Q: What surface of the target does the binder cover?

A: The target is a DUF2190 family protein from unclassified Candidatus Hydrogenedentes, possibly just one domain of it. The binder, a nanobody, covers a patch of strands and loops where hydrophobic side chains lie among charged ones. All structures and outcomes here are computed, with each effect judged from a predicted interface and nothing measured in a lab.

Q: The target sequence is: MAFGAMGGPISGLIITCKTPDTGTVALEAGDAVKLTGDYEISNAFAEGDRVFGEAMADCAENGAAVPVRVRGVCVFRYSGTAPAVDGVSGVTPSTEAGRVLVADTSAARGLAVKVNPEAGTVEVLL

The starting nanobody, numbered sequentially rather than by an antibody scheme, is: EVQLVESGGGLVQAGGSLRLSCVASGITISTRDMAWYRQPPGNERDWVATILIDGTFYADSVKGRFTVSRDNAKNTLYLQMNSLEPEDTATYYCWDFRTKIWGQGTLVTVSS

The predicted pose of the binder on its target:
Amino acid sequence: MAFGAMGGPISGLIITCKTPDTGTVALEAGDAVKLTGDYEISNAFAEGDRVFGEAMADCAENGAAVPVRVRGVCVFRYSGTAPAVDGVSGVTPSTEAGRVLVADTSAARGLAVKVNPEAGTVEVLL
Amino acid sequence: EVQLVESGGGLVQAGGSLRLSCVASGITISTRDMAWYRQPPGNERDWVATILIDGTFYADSVKGRFTVSRDNAKNTLYLQMNSLEPEDTATYYCWDFRTKIWGQGTLVTVSS
């Protein structure tokens, strides 16, 4: 079994979302995003925000369509020191745009299933 | 060990075509979401296209001219570039969503 075949997005759900009509947009593929309105998403987190999904394209334009993975295994960049899979933690937004923290809080989404320290990423089932 | 190796770049006249290749090892591309990026000389890296298991998406600047595809038997991702313009001059990279690994790039120069 090839290691890269384990898990992944084969059964994931990707929907078309849009960037905000105003403000700065600096979205990168692999960013965690929040839902800010009717199919509207942003990678700019504030306290209390929740992760909605993973952006599958870069975008710097307002009001533009972006594919977002909202179900299945997402791959997010984390902030800080490498977390661990504990069977209960999901992710919350980091203060760094588009990044996450592994957490066991009521605001956490999904379940962390793998940490890749060399890539600085965590795989999360949403 | 995951590696991505781009090739197929070169010098081409405006209006011409090139096909870039990204050969993967250590992963099976048929099960991967992947992307192409490019970095024009002296500029930031720009997203070009994303290929998902069940869909493809393109930057507006290349839509209709570039096509991303894969050959699962060769474990290779392709970028077919048609109607090339001088602004397409860049080093082109493939990228794997899961590992966040970049290839080393292949230079495309489009002369007017």

What does K100R do in the binder's CDR3?

A: K100 forms a salt bridge with the target's E54, hydrogen-bonds to the V75 backbone and lies against R77 and T121. The mutation is predicted to improve binding, making this design the baseline, the best so far. Arginine gives up the salt bridge, keeps the V75 bond and rests on A119 and T121, while binder T50 settles against target M56. Its longer, flat-ended side chain may fit this surface better.

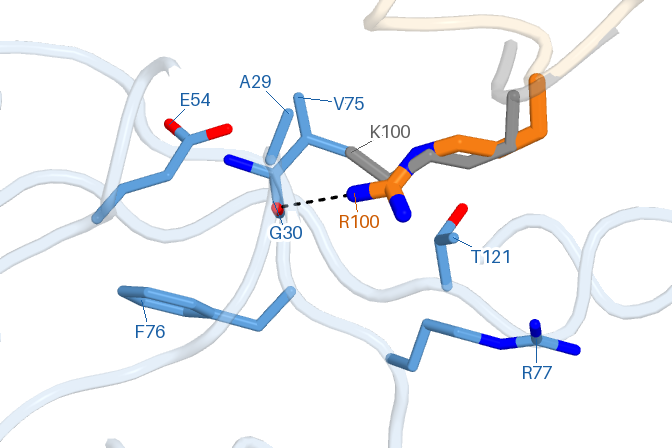
K100R near target E54, V75 and T121, with the old side chain gray, the new one orange and target residues blue. In every panel, a dashed line is a polar contact in that particular model; some don't hold up in repeat predictions, and the text doesn't count them.

Q: What about T50W with W95L?

A: T50 in CDR2 touches target M56 and hydrogen-bonds to its backbone, and W95 in CDR3 covers target A29. This design ranks far lower, with no reliable binding pose. Tryptophan may crowd M56, or leucine may leave A29 uncovered, but the two effects cannot be separated.

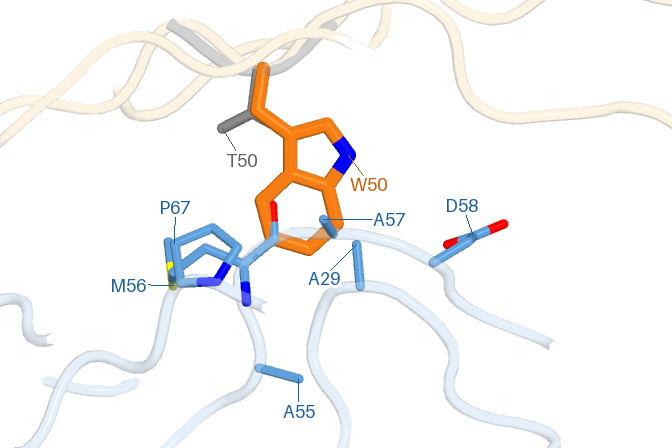
T50W overlaid on the earlier pose, near target M56 and A57.

Q: And R98A together with R100K?

A: In CDR3, R98 makes a salt bridge with target E123 and a hydrogen bond to the M6 backbone, while R100 bonds to V75. The design is expected to be a much weaker binder, and its placement is uncertain. Lysine undoes the earlier gain, and alanine probably adds to the loss because it cannot bond to E123.

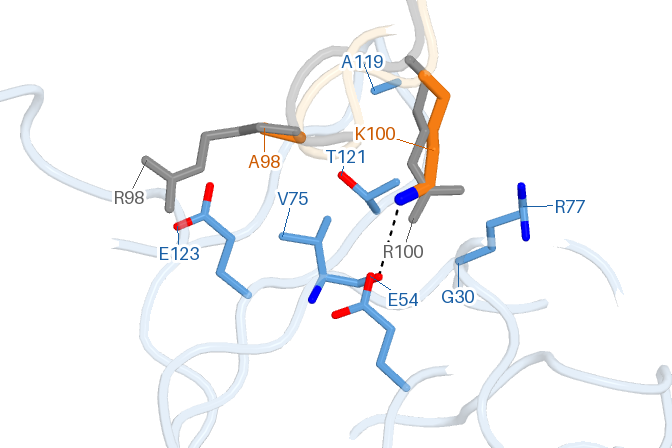
R98A and R100K near target V75, T121 and E123.

Q: How does L52A in CDR2 fare?

A: L52 sits against target I14. With alanine, the nanobody is predicted to bind much more tightly, and this becomes the baseline. A52 only grazes I14, M56 and R69, but binder D54 now meets G12 and I14 and hydrogen-bonds to the L13 backbone. Leucine seems to have propped the loop away from the target, so giving up one hydrophobic contact lets a neighbour make several.

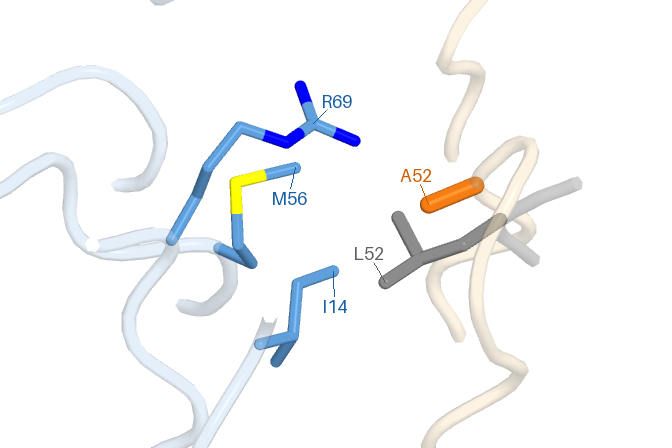
L52A beside target I14, M56 and R69.

Q: What happens with I53M and F97E?

A: I53 in CDR2 lies along target P9, I10 and S11, and F97 in CDR3 covers A29, G30 and M56. Together the mutations are predicted to impair binding severely, leaving no dependable pose. Burying a charge on that nonpolar patch would be costly, although methionine could also contribute.

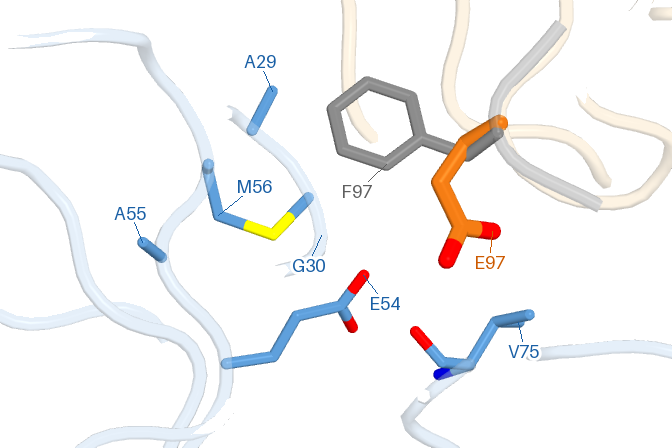
F97E overlaid on the earlier pose, near target A29, G30 and M56.

Q: What does R98Y do?

A: R98 pairs with target E123 but also sits near the positive K114. The design ranks about the same, so the baseline stays. Tyrosine rests on V75 and E123, and there is a backbone hydrogen bond to T121, while binder I53 loses touch with S11. New contacts and relief from charge repulsion may offset the missing salt bridge.

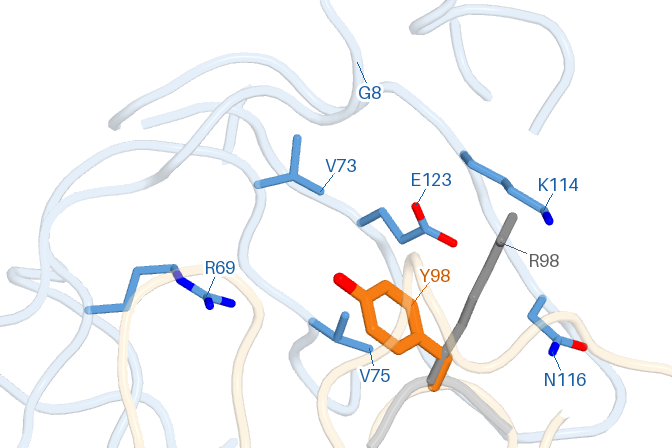
R98Y among target V75, K114 and E123.

Q: And F57M in CDR2?

A: F57 spans target I14 and P67. The mutant is predicted to bind far more weakly. Methionine keeps P67 but loses I14, suggesting that a broad, rigid ring bridges the two better than a flexible hydrophobic chain.

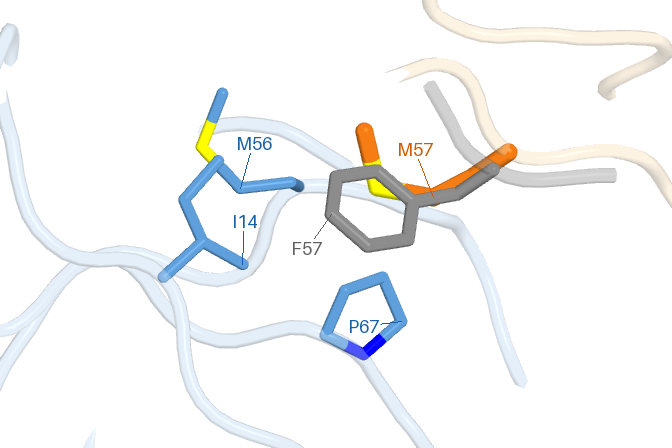
F57M near target I14 and P67.

Q: How about I53A with R98N?

A: I53 touches target P9, I10 and S11, and R98 has its salt bridge to E123. Predicted binding is essentially unchanged, and neither mutation is kept. Alanine touches only I10. Asparagine meets V75 and hydrogen-bonds to E123, with a backbone bond to T121, while binder R100 loses its V75 bond. Both positions appear adaptable, though a gain at one could hide a loss at the other.

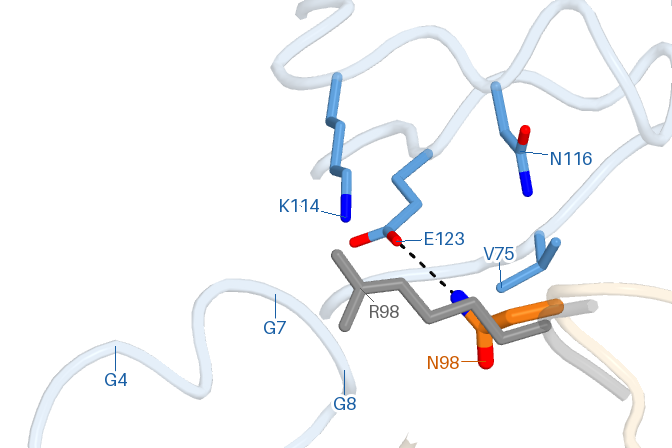
R98N near target V75, K114 and E123.

Q: What comes of T31Q with R98Q?

A: T31 in CDR1 only brushes target G7 and P9, while R98 sits between the opposite charges of E123 and K114. This design ranks higher, and both mutations enter the baseline. Q31 stays at the fringe, by A5 and P9, and Q98 lies against E123 and hydrogen-bonds to it. A neutral amide may hold E123 without repelling K114, but neither mutation appears alone, so the credit cannot be assigned.

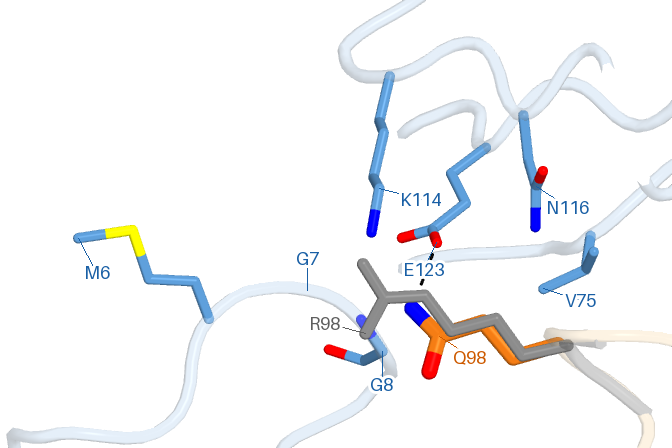
R98Q near target K114 and E123.

Q: What does F97S do?

A: F97 covers target A29 and M56. Serine is predicted to impair binding greatly. It leaves both and merely skims V75, while binder D54 loses G12, and R100 loses A119 and its V75 bond. The ring probably helps seat the wider interface as well as covering its own patch.

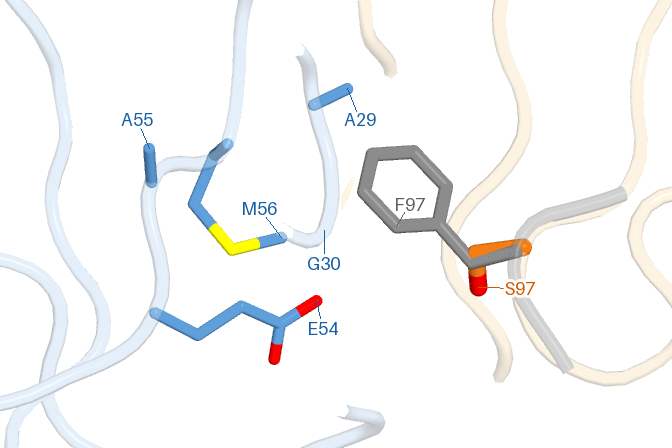
F97S near target A29 and M56.

Q: And D33F in CDR1?

A: D33 touches target M56 and forms a salt bridge with R69. The design ranks far lower, and the prediction finds no convincing pose. Phenylalanine cannot supply the negative charge that likely suits R69, and its bulk may not fit.

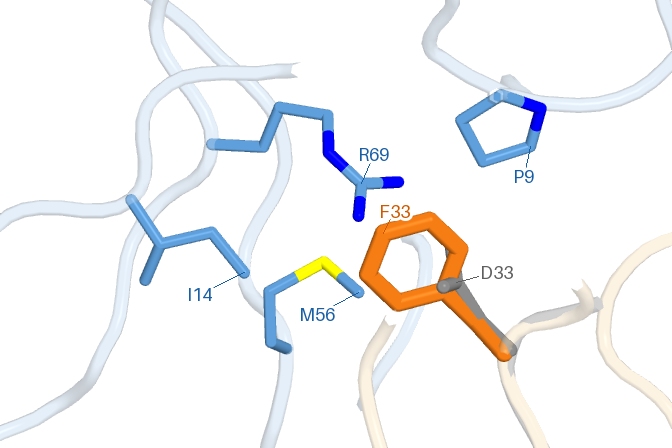
D33F overlaid on the earlier pose, near target M56 and R69.

Q: How does F97Y compare?

A: F97 has its ring on target A29 and M56. The tyrosine design is expected to be a far weaker binder. Y97 still touches M56 and gains a hydrogen bond to its backbone, but loses A29. Accommodating the hydroxyl may shift the ring, at a cost the new bond does not repay.

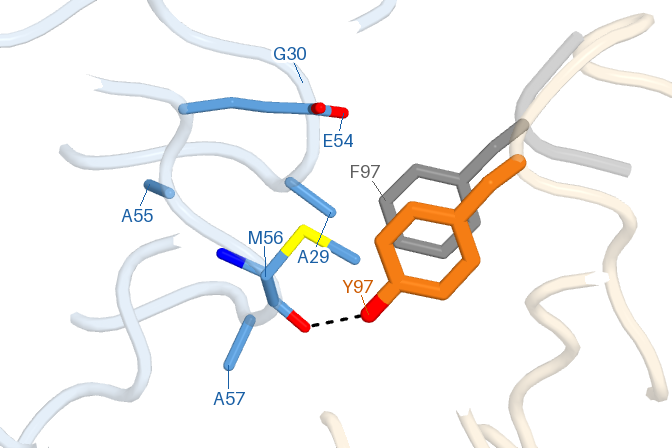
F97Y near target A29 and M56.

Q: What happens with A52L?

A: A52 has only glancing contact with target I14, M56 and R69. Restoring leucine is predicted to weaken binding sharply. It presses on I14, while binder D54 loses G12, I14 and the salt bridge it makes with R69 in the baseline. This mirrors L52A and supports the idea that a small residue here lets CDR2 close in.

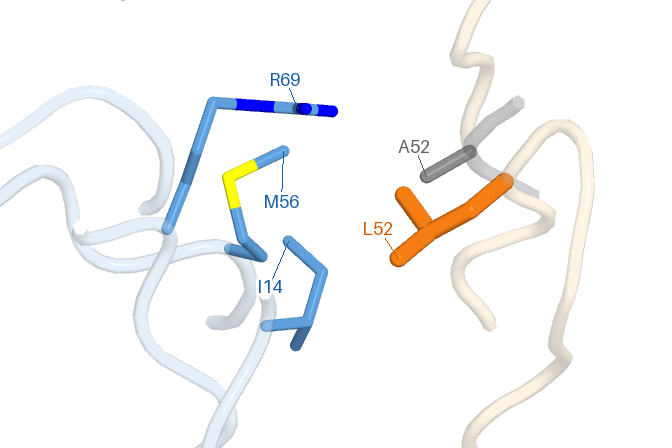
A52L beside target I14, M56 and R69.

Q: What about D33G with T99Y?

A: D33 contacts target M56 and pairs with R69, whereas T99 in CDR3 scarcely reaches N116 and A119. The combination ranks far lower and has no trustworthy pose. Losing the R69 salt bridge would fit the D33F result, but tyrosine's part is unknown.

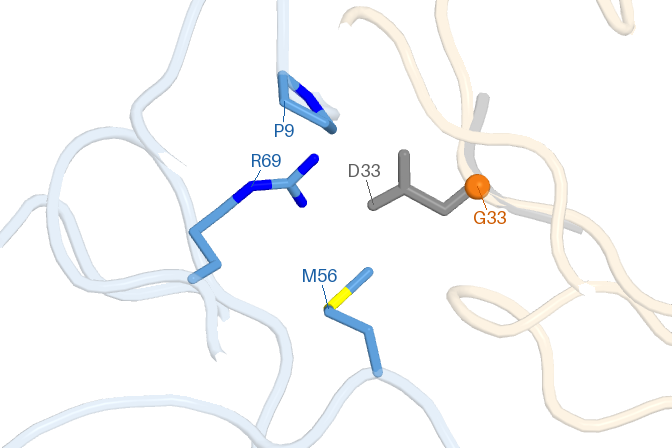
D33G overlaid on the earlier pose, near target M56 and R69.

Q: And R100E?

A: R100 hydrogen-bonds to the target's V75 backbone and lies on A119, T121 and R77, despite sharing R77's charge. The mutant is predicted to bind more weakly. Glutamate gains a salt bridge with R77 and keeps T121, but loses A119 and the V75 bond. Reach and fit seem to matter more here than matching the nearest charge.

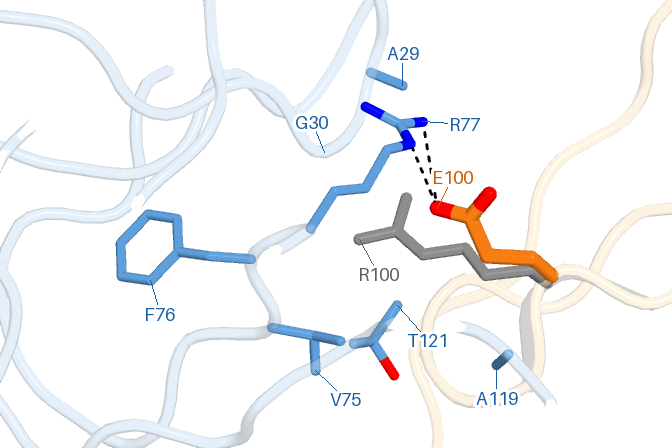
R100E near target V75, R77 and T121.

Q: What does F97L do?

A: F97 contacts both target A29 and M56. Leucine ranks far lower. It keeps A29 but loses M56, the reverse of tyrosine. Hydrophobicity alone seems insufficient, since only phenylalanine spans both among the residues tried.

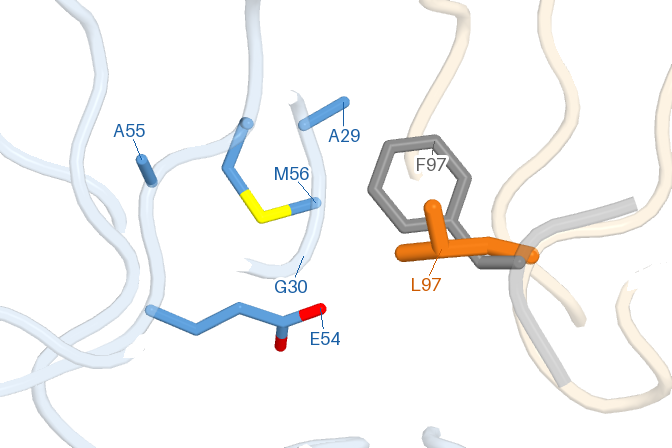
F97L near target A29 and M56.

Q: How does R100W fare?

A: R100 lies across target R77, A119 and T121 and bonds to the V75 backbone. With tryptophan, the nanobody is expected to be a much weaker binder. The ring touches R77 and T121 but makes neither the A119 contact nor the V75 bond, and binder D54 loses G12. A bulky, rigid group probably cannot follow arginine's path and may disturb the pose.

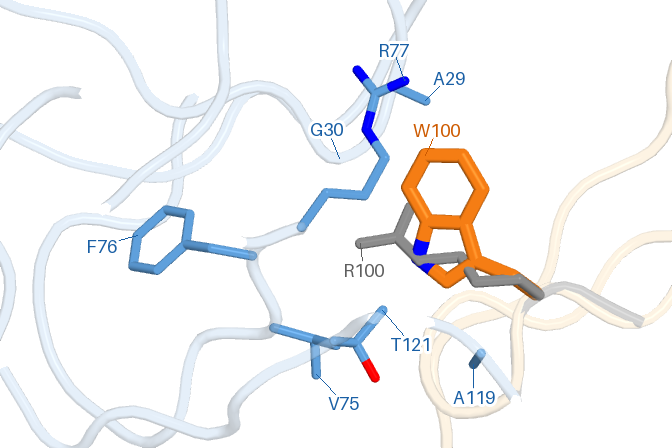
R100W near target V75, R77 and A119.

Q: Which design is best overall?

A: The one carrying T31Q, L52A, R98Q and K100R. It ranks far higher than the start, and its interface is confidently predicted.

Its sequence is: EVQLVESGGGLVQAGGSLRLSCVASGITISQRDMAWYRQPPGNERDWVATIAIDGTFYADSVKGRFTVSRDNAKNTLYLQMNSLEPEDTATYYCWDFQTRIWGQGTLVTVSS

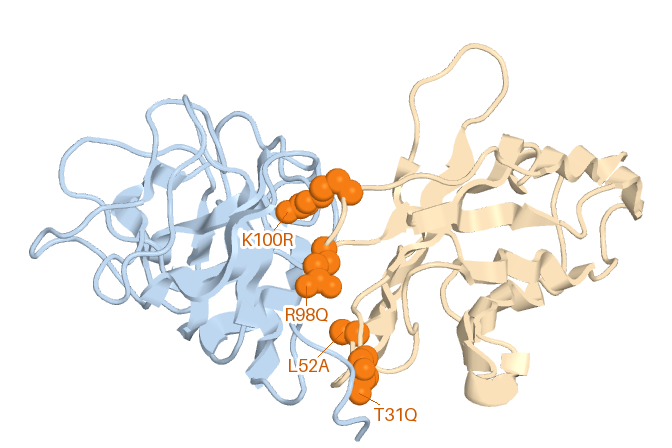
The final complex, with the target pale blue, the binder pale orange and side chains that differ from the start as orange spheres.

Q: What does this target want from a binder?

A: The predictions favor two phenylalanines on its nonpolar patches: binder F97 across target A29 and M56, and F57 across I14 and P67. They favor aspartate at 33, facing target R69, and a small residue at 52, which appears to let D54 reach G12, I14 and R69. At 100, long, flexible arginine does best, reaching the V75 backbone and A119. Position 98 is more forgiving, accepting neutral side chains that still engage E123.

Binder T50 and W95 also contact M56 and A29, though they are changed only as a pair. Framework residues Y37 and W47 cover target D58, with W47 also on A57, and their importance is untested.

The predictions argue against bulk at 52, removing the acid at 33, glutamate or tryptophan at 100, and even conservative replacements of either phenylalanine. On this surface, a new hydrogen bond or salt bridge does not appear to make up for a poorer fit.